User: Which surface does this nanobody cover on its target, a PP2C family protein-serine/threonine phosphatase from Mucilaginibacter?

Target: MEDDLTNIIDRLNQKVVSNTRGERFITLFIAKYNERTRKLNYINAGHNATILYSEGEAIPLKLGTTMIGAFEELPFLNEGEIDIEPGSLLVNYTDGLLDFEANGDKVWNEEGLMDFVLENGELPPDAFNQLLMDHLNVGIKGRPIDDITILTLRIF

Starting nanobody: QVQLQESGGGLVQAGGSLRLSCAASGRISSGFTLGWFRQAPGKEREFVTAIPWYESSPNYADSVKGRFTISRDNAKNTAYLQMNSLKPEDTAVYYCAGGDDMNIFRAEYYDYWGQGTQVTVSS

This is the structural model for those sequences.
Amino acid sequence: MEDDLTNIIDRLNQKVVSNTRGERFITLFIAKYNERTRKLNYINAGHNATILYSEGEAIPLKLGTTMIGAFEELPFLNEGEIDIEPGSLLVNYTDGLLDFEANGDKVWNEEGLMDFVLENGELPPDAFNQLLMDHLNVGIKGRPIDDITILTLRIF
Amino acid sequence: QVQLQESGGGLVQAGGSLRLSCAASGRISSGFTLGWFRQAPGKEREFVTAIPWYESSPNYADSVKGRFTISRDNAKNTAYLQMNSLKPEDTAVYYCAGGDDMNIFRAEYYDYWGQGTQVTVSS
């Protein structure tokens, strides 16, 4: 019998607060998928909103709480739940993707990333990731991308 | 850019039921959450319930769990609040609200508001 996501997050927050005395925090996205019901339950704890591509829509999975370890008691906590259609794509990414700048201007924003996901969400995950990274390299000159992480999952 | 209009308020005896509607018009974002808040005389607006427009898990205030049910019809851009087993303490102006912030529990994070509909529960 597994603990539910809210219990996991509460326990994790208590451990991080206890071990760091509020000096450090983490962000995370945690989810579980029930293959029988095709429901994804999730908590976003101060991380970038994971994007679900499903049936031609891109949906930001933003529900949850703040970063873990910042408060003794989490100021709010809710669990998102969404139906997963066959072939859906989950796109997880870190801050480096959105904060990217060229010539003093941001290359894109969350809205632009959502548009990219809408346009390319049918691609296999490896191809999606490669195309996304190629898109960024066109917008970047002279510096390596060293704080960008992208993790994509296809759910059949 | 979103406009919200409530309807369905009225006078009902304790133990009775009402169904509120909130019609939404305009552009509804993919992260949109529709919420219901209420304000009794002399009190601040308080959270009642919310449902993200494209997700399936509503949230309820403890005071209404088991008695109130939120639902939506996305084809009609309308949300509903079914209120059962009403108590005099439920007397308030009920407001429909919309926003796309991750914190769905506080009124300050909602950008769009309806005009409110009065619900009065007599003892």

Model: It covers strands and neighboring loops, where the target mixes hydrophobic I59, L63, F76 and I82 with polar Y42, K62, N78 and E81. Numbering runs sequentially along each chain, without an antibody scheme. All structures and outcomes here are computed, and only experiments could confirm them.

User: The first step makes two binder replacements, S30->F and I104->T. What happens?

Model: S30 in CDR1 hydrogen-bonds to the backbone of target A58, while I104 in CDR3 grazes target L63 and N78. The pair is far inferior by the score, so the start remains the working design. No reliable pose emerges. Phenylalanine may crowd the target strand, but its effect cannot be separated from threonine's.

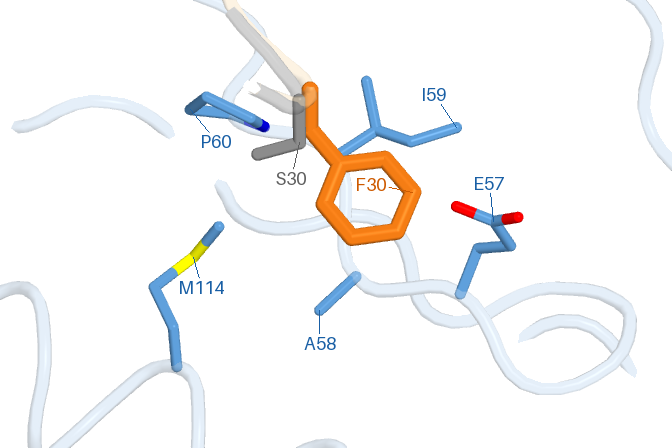
S30->F overlaid on the earlier pose near target E57, A58 and I59, with the old side chain gray, the new one orange and target residues blue. The close-ups each come from a single predicted structure, whose polar contacts are dashed; the discussion ignores those that don't recur across predictions.

User: What about P52->V and Y54->V in CDR2?

Model: P52 rests against target L63, and Y54 against target I59. By the score, the variant is inferior and is dropped. Its placement is uncertain, so contacts offer no explanation, though valine may mimic neither proline's backbone constraint nor tyrosine's broad ring.

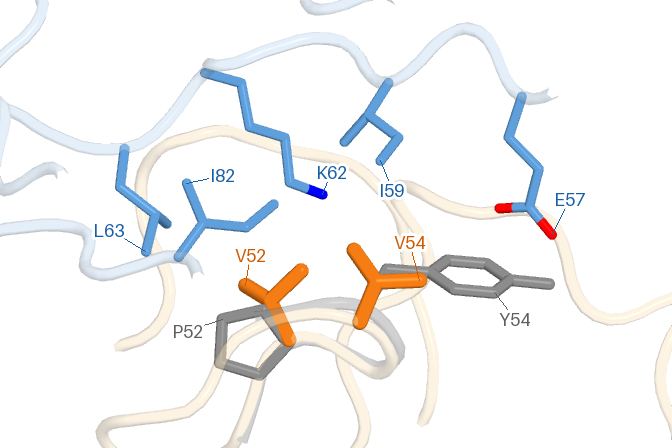
P52->V and Y54->V beside target I59 and L63.

User: And S30->W with Y54->F?

Model: S30 bonds to the backbone of target A58, and Y54 leans on target I59. This step is inferior by the score, leaving the working design unchanged. The pose is again unreliable. Either tryptophan's bulk or the missing tyrosine hydroxyl could be responsible.

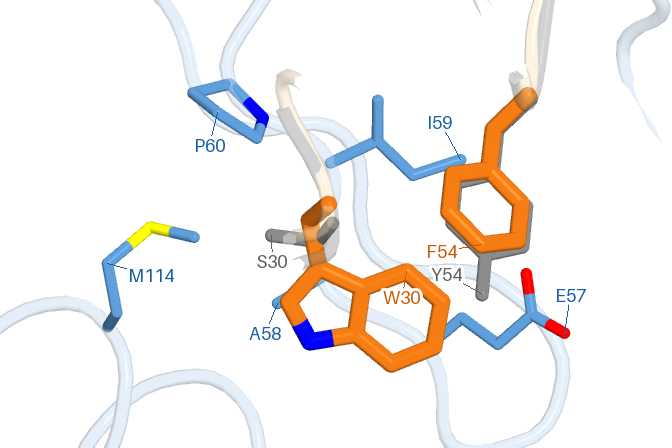
S30->W and Y54->F near target A58, I59 and P60.

User: How do S29->R, S30->G and F105->Y fare?

Model: In CDR1, S29 has no lasting contact and S30 has its bond to target A58; in CDR3, F105 lies against target F76 and N78. The combination is superior by the score and becomes the working design.

R29 forms salt bridges with target E111 and D115, bonds to the E111 backbone and touches target M114. The G30 backbone bonds to target E57, which binder Y54 now also meets, while Y105 keeps the old ring's partners. Arginine plausibly suits this acidic helix, and glycine may let the loop approach, but no replacement is isolated.

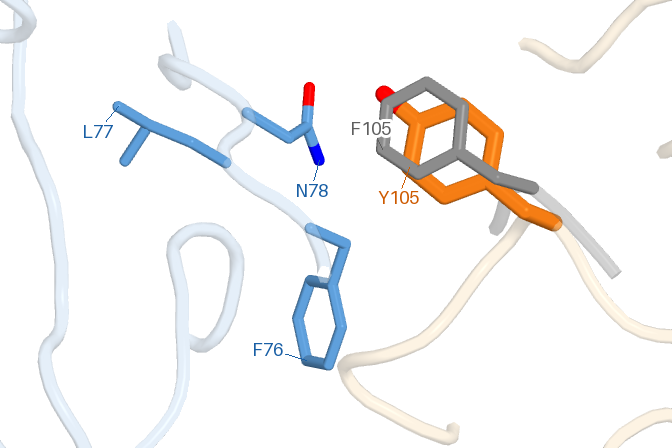
F105->Y beside target F76, L77 and N78.

User: What does S56->N do alone?

Model: S56 in CDR2 bonds to the backbone of target E81 through both its backbone and its side chain. Asparagine is superior by the score and is carried forward. It preserves the backbone pairing and bonds to target D83, probably because its longer amide reaches a carboxylate that serine cannot.

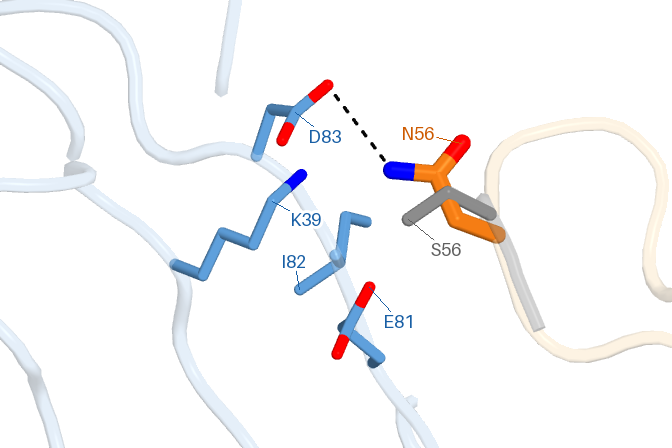
S56->N with target K39, E81, I82 and D83.

User: And D101->E?

Model: D101 in CDR3 only brushes target K62. The two designs are about level by the score, so aspartate stays. E101 finds no steady partner; binder I104 gains contact with target L63, while binder M102 loses target T65. Lengthening this peripheral acid seems to offer little.

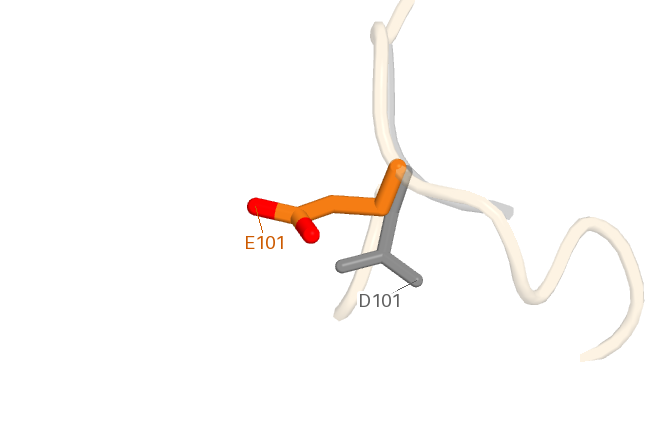
D101->E, with no target residue close enough to draw.

User: What comes of T33->Y, S57->G and M102->P?

Model: T33 in CDR1 lacks a stable contact, S57 in CDR2 bonds to the backbone of target E81, and M102 in CDR3 touches target T65 and F76. The score rates this variant superior, making it the working design.

Y33 reaches target L63 as binder P52 loses it, G57 has no steady partner, and P102 retains target F76. Binder E55, N56 and N103 gain contacts with target I59, E81 and F76, respectively. Glycine's flexibility and proline's rigidity may reseat the loops, although the credit belongs to the whole set.

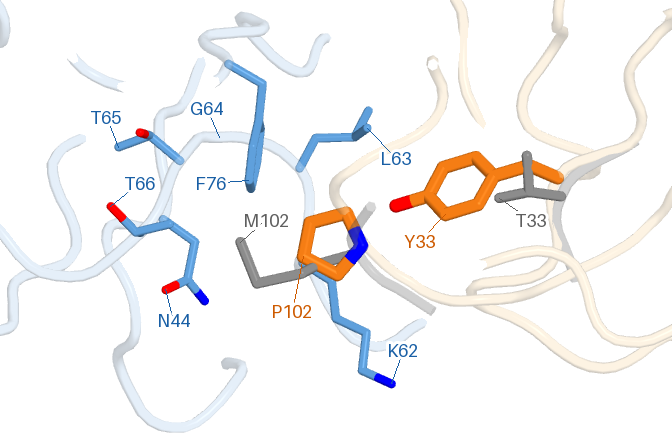
M102->P and T33->Y near target L63, T65 and F76.

User: How about R29->S with D100->E?

Model: R29 pairs with target E111 and D115, while D100 in CDR3 skims target K62. The result is inferior by the score and is set aside. E100 makes a salt bridge and a backbone hydrogen bond to target K62, but S29 disengages and binder G30 loses its bond to target E57. The CDR1 losses probably outweigh the gain.

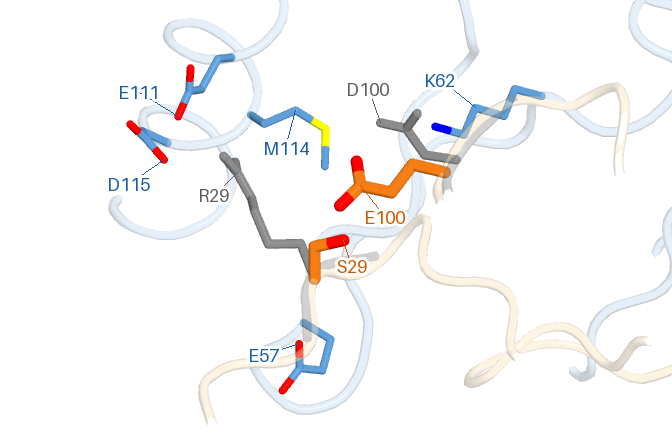
R29->S and D100->E with target K62, E111 and D115.

User: What happens with I104->L?

Model: I104 makes glancing contact with target N78. The score is essentially unchanged, and isoleucine remains. Leucine settles against target L63, apparently without enough benefit to matter.

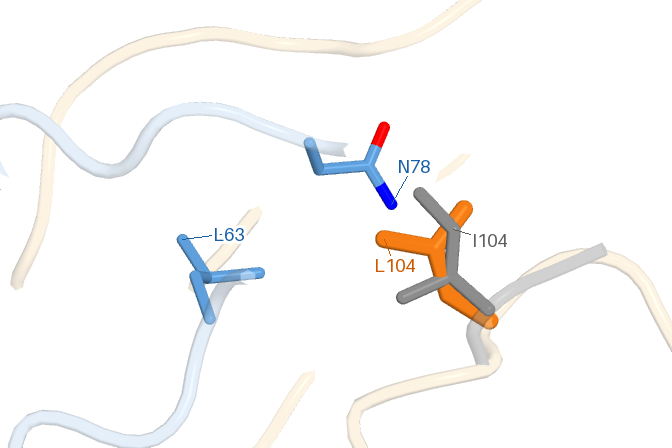
I104->L near target L63 and N78.

User: And Y54->N, N59->S and Y105->Q together?

Model: Y54 lies against target E57 and I59, and N59 in CDR2 grazes target N78. Y105 contacts target F76 and N78, hydrogen-bonding to the latter. By the score this step is far inferior, and none of it is kept.

N54 still touches target I59 and Q105 still bonds to target N78, but S59 has no stable contact. Both Q105 and binder P102 lose target F76, and the G30 backbone bond disappears. Small amides probably cannot replace the surface of two aromatic rings.

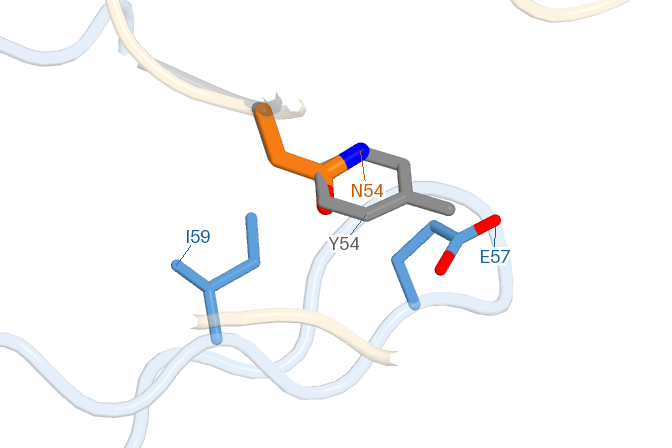
Y54->N beside target E57 and I59.

User: What about Y33->I and P58->A?

Model: Y33 sits against target L63, while P58 in CDR2 has no persistent contact. The pair proves superior by the score and enters the working design. I33 only brushes target L63 and A58 remains unengaged, but binder P52 regains its contact with L63. A smaller residue at 33 may make room, or removing proline may relax CDR2; the contacts do not settle which.

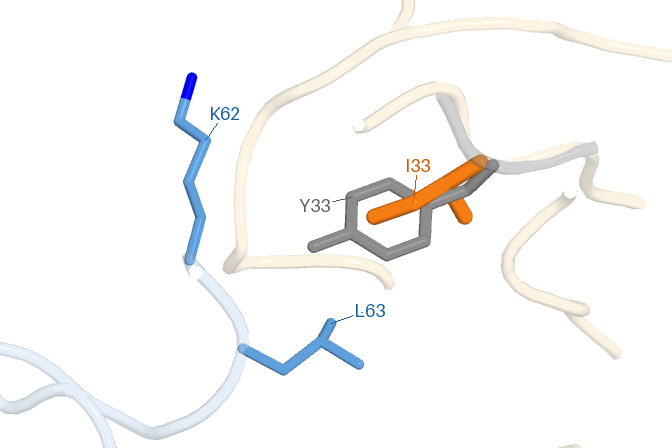
Y33->I near target K62 and L63.

User: How does the design respond to Y54->I, E55->Y and N103->Y?

Model: Y54 contacts target E57 and I59. Its neighbor E55 hydrogen-bonds to target Y42 and nestles among target Y42, I59 and I82, while N103 in CDR3 touches target F76. The variant is far inferior by the score and is discarded. It has no dependable pose. Disrupting the close fit of E55 is one possible cause among three replacements.

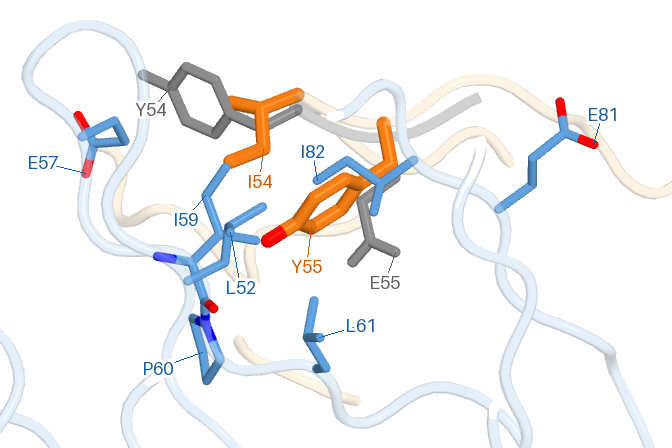
E55->Y and Y54->I overlaid on the earlier pose near target E57, I59 and I82.

User: And R29->S with N56->D?

Model: R29 engages target E111, M114 and D115, and N56 bonds to target E81 and D83. This comes out inferior by the score, so the working design stands.

D56 keeps the backbone pairing and gains a salt bridge to target K39, but puts negative charge beside target E81 and D83. S29 loses the helix, binder R27 switches from target E57 to D115, and binder G30 and N59 lose hydrogen bonds. Repulsion and the missing arginine may both contribute.

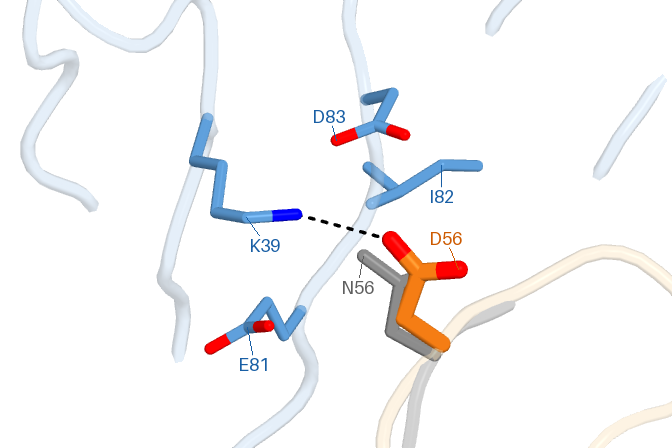
N56->D among target K39, E81 and D83.

User: What do G31->E and E55->I do?

Model: G31 in CDR1 lightly touches target I59 and P60, while E55 fits against target Y42, I59 and I82. The score places the pair far inferior, and neither is retained. No trustworthy pose is available. Isoleucine cannot make the hydrogen bond to target Y42, which may matter, but glutamate at 31 could also disturb CDR1.

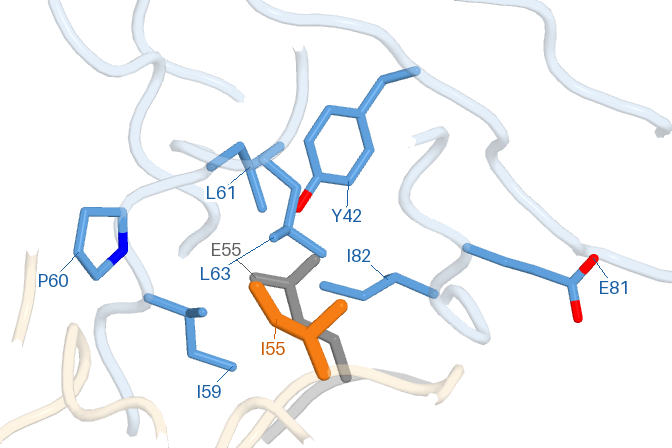
E55->I near target Y42, I59 and I82.

User: What about R29->S with P102->K?

Model: R29 holds the target helix at E111, M114 and D115, and P102 rests on target F76. Inferior by the score, this variant is not adopted.

K102 bonds to target N44 and T65 and lies along target K62, T65 and F76, while the binder G31 backbone bonds to K62. However, S29 has no steady partner, and binder R27 and G30 lose their links to target E57. The new contacts apparently fail to compensate for those lost in CDR1.

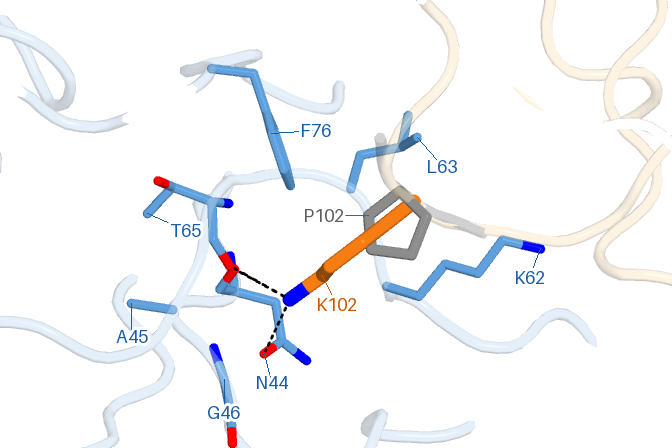
P102->K with target N44, K62, T65 and F76.

User: How do G30->K and Y105->R compare?

Model: The G30 backbone bonds to target E57, and Y105 engages target F76 and N78. They are far inferior by the score, so both old residues stay. K30 forms a salt bridge with target E57, but binder R27 and Y54 lose that partner, and R29 loses its bridge to target D115. R105 merely grazes target N78. Lysine may displace CDR1 while arginine sacrifices aromatic packing.

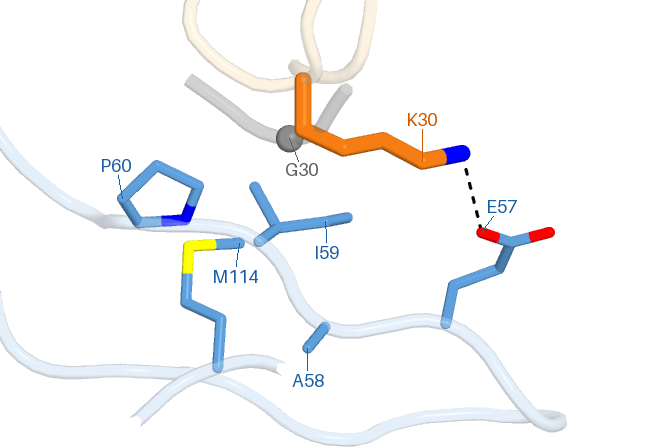
G30->K beside target E57, A58 and I59.

User: And G30->A by itself?

Model: This adds a methyl group where glycine bonds to target E57. Alanine is far inferior by the score, and glycine is kept. A30 only skims target A58, I59 and P60. The backbone bond vanishes, along with the binder's R27 and R29 salt bridges and Y54's contact with target E57. New contacts with target E81 and N78 do not compensate. The loop likely needs glycine's small size or unusual backbone angles.

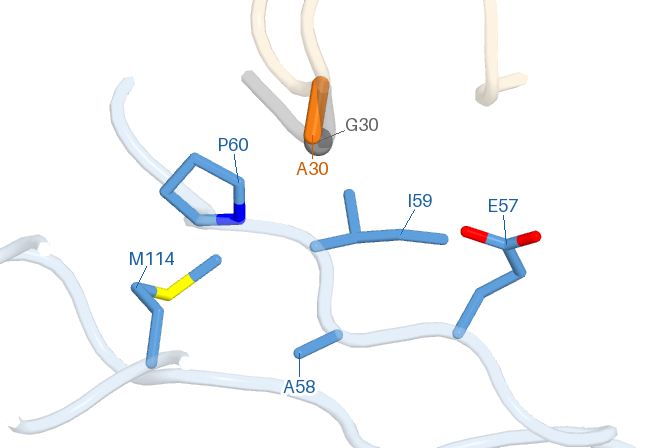
G30->A near target E57, A58, I59 and P60.

User: What follows from R27->Y, G31->F and N103->K?

Model: R27 in CDR1 forms a salt bridge with target E57, G31 brushes target I59 and P60, and N103 meets target F76. The set is inferior by the score and is left behind.

Y27 hydrogen-bonds to target E57, F31 covers target P60, K62 and L63, and K103 keeps target F76. Binder P102 gains target K62, but G30, P52 and E55 lose target E57, L63 and I59, respectively. The added bulk may pry established contacts apart.

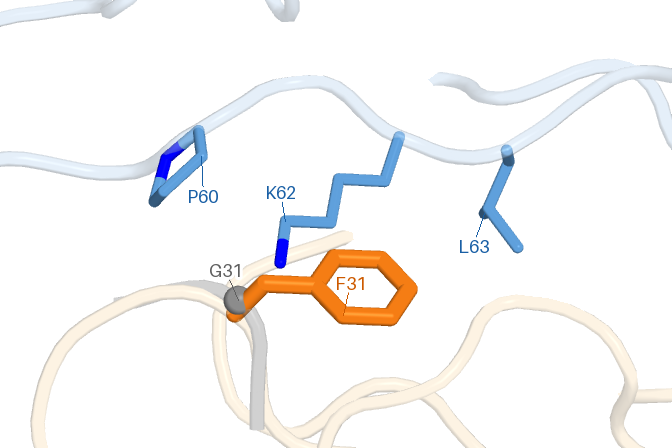
G31->F beside target P60, K62 and L63.

User: Which design is best overall?

Model: The working design reached with Y33->I and P58->A is best, far superior to the start by the score and with a confidently predicted interface. Relative to the start, it carries S29->R, S30->G, T33->I, S56->N, S57->G, P58->A, M102->P and F105->Y.

Final nanobody: QVQLQESGGGLVQAGGSLRLSCAASGRIRGGFILGWFRQAPGKEREFVTAIPWYENGANYADSVKGRFTISRDNAKNTAYLQMNSLKPEDTAVYYCAGGDDPNIYRAEYYDYWGQGTQVTVSS

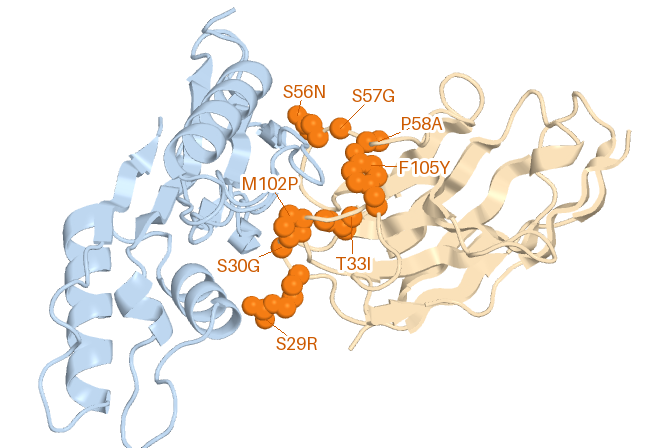
The whole final complex, with the target pale blue, the binder pale orange and side chains that differ from the start as orange spheres.

User: What does this target want from a binder?

Model: In CDR1, the predictions favor arginines at 27 and 29 facing target E57 and D115, and especially glycine at 30. In CDR2, they favor proline at 52 against target L63, tyrosine at 54 over target I59, glutamate at 55 bonding to target Y42, and a neutral amide at 56 beside target E81 and D83. In CDR3, P102, N103 and an aromatic ring at 105 cover target F76, with the ring also meeting target N78. Single replacements support G30 and N56; the other preferences are inferred from contacts and combined changes.

The predictions argue against a side chain at binder position 30 and, less directly, against serine at 29, bulk at 31, hydrophobic replacements at 55, an acid at 56, or losing the rings at 54 and 105. Extra contacts are not expected to help binding when they cost CDR1 its hold on the target's acidic residues.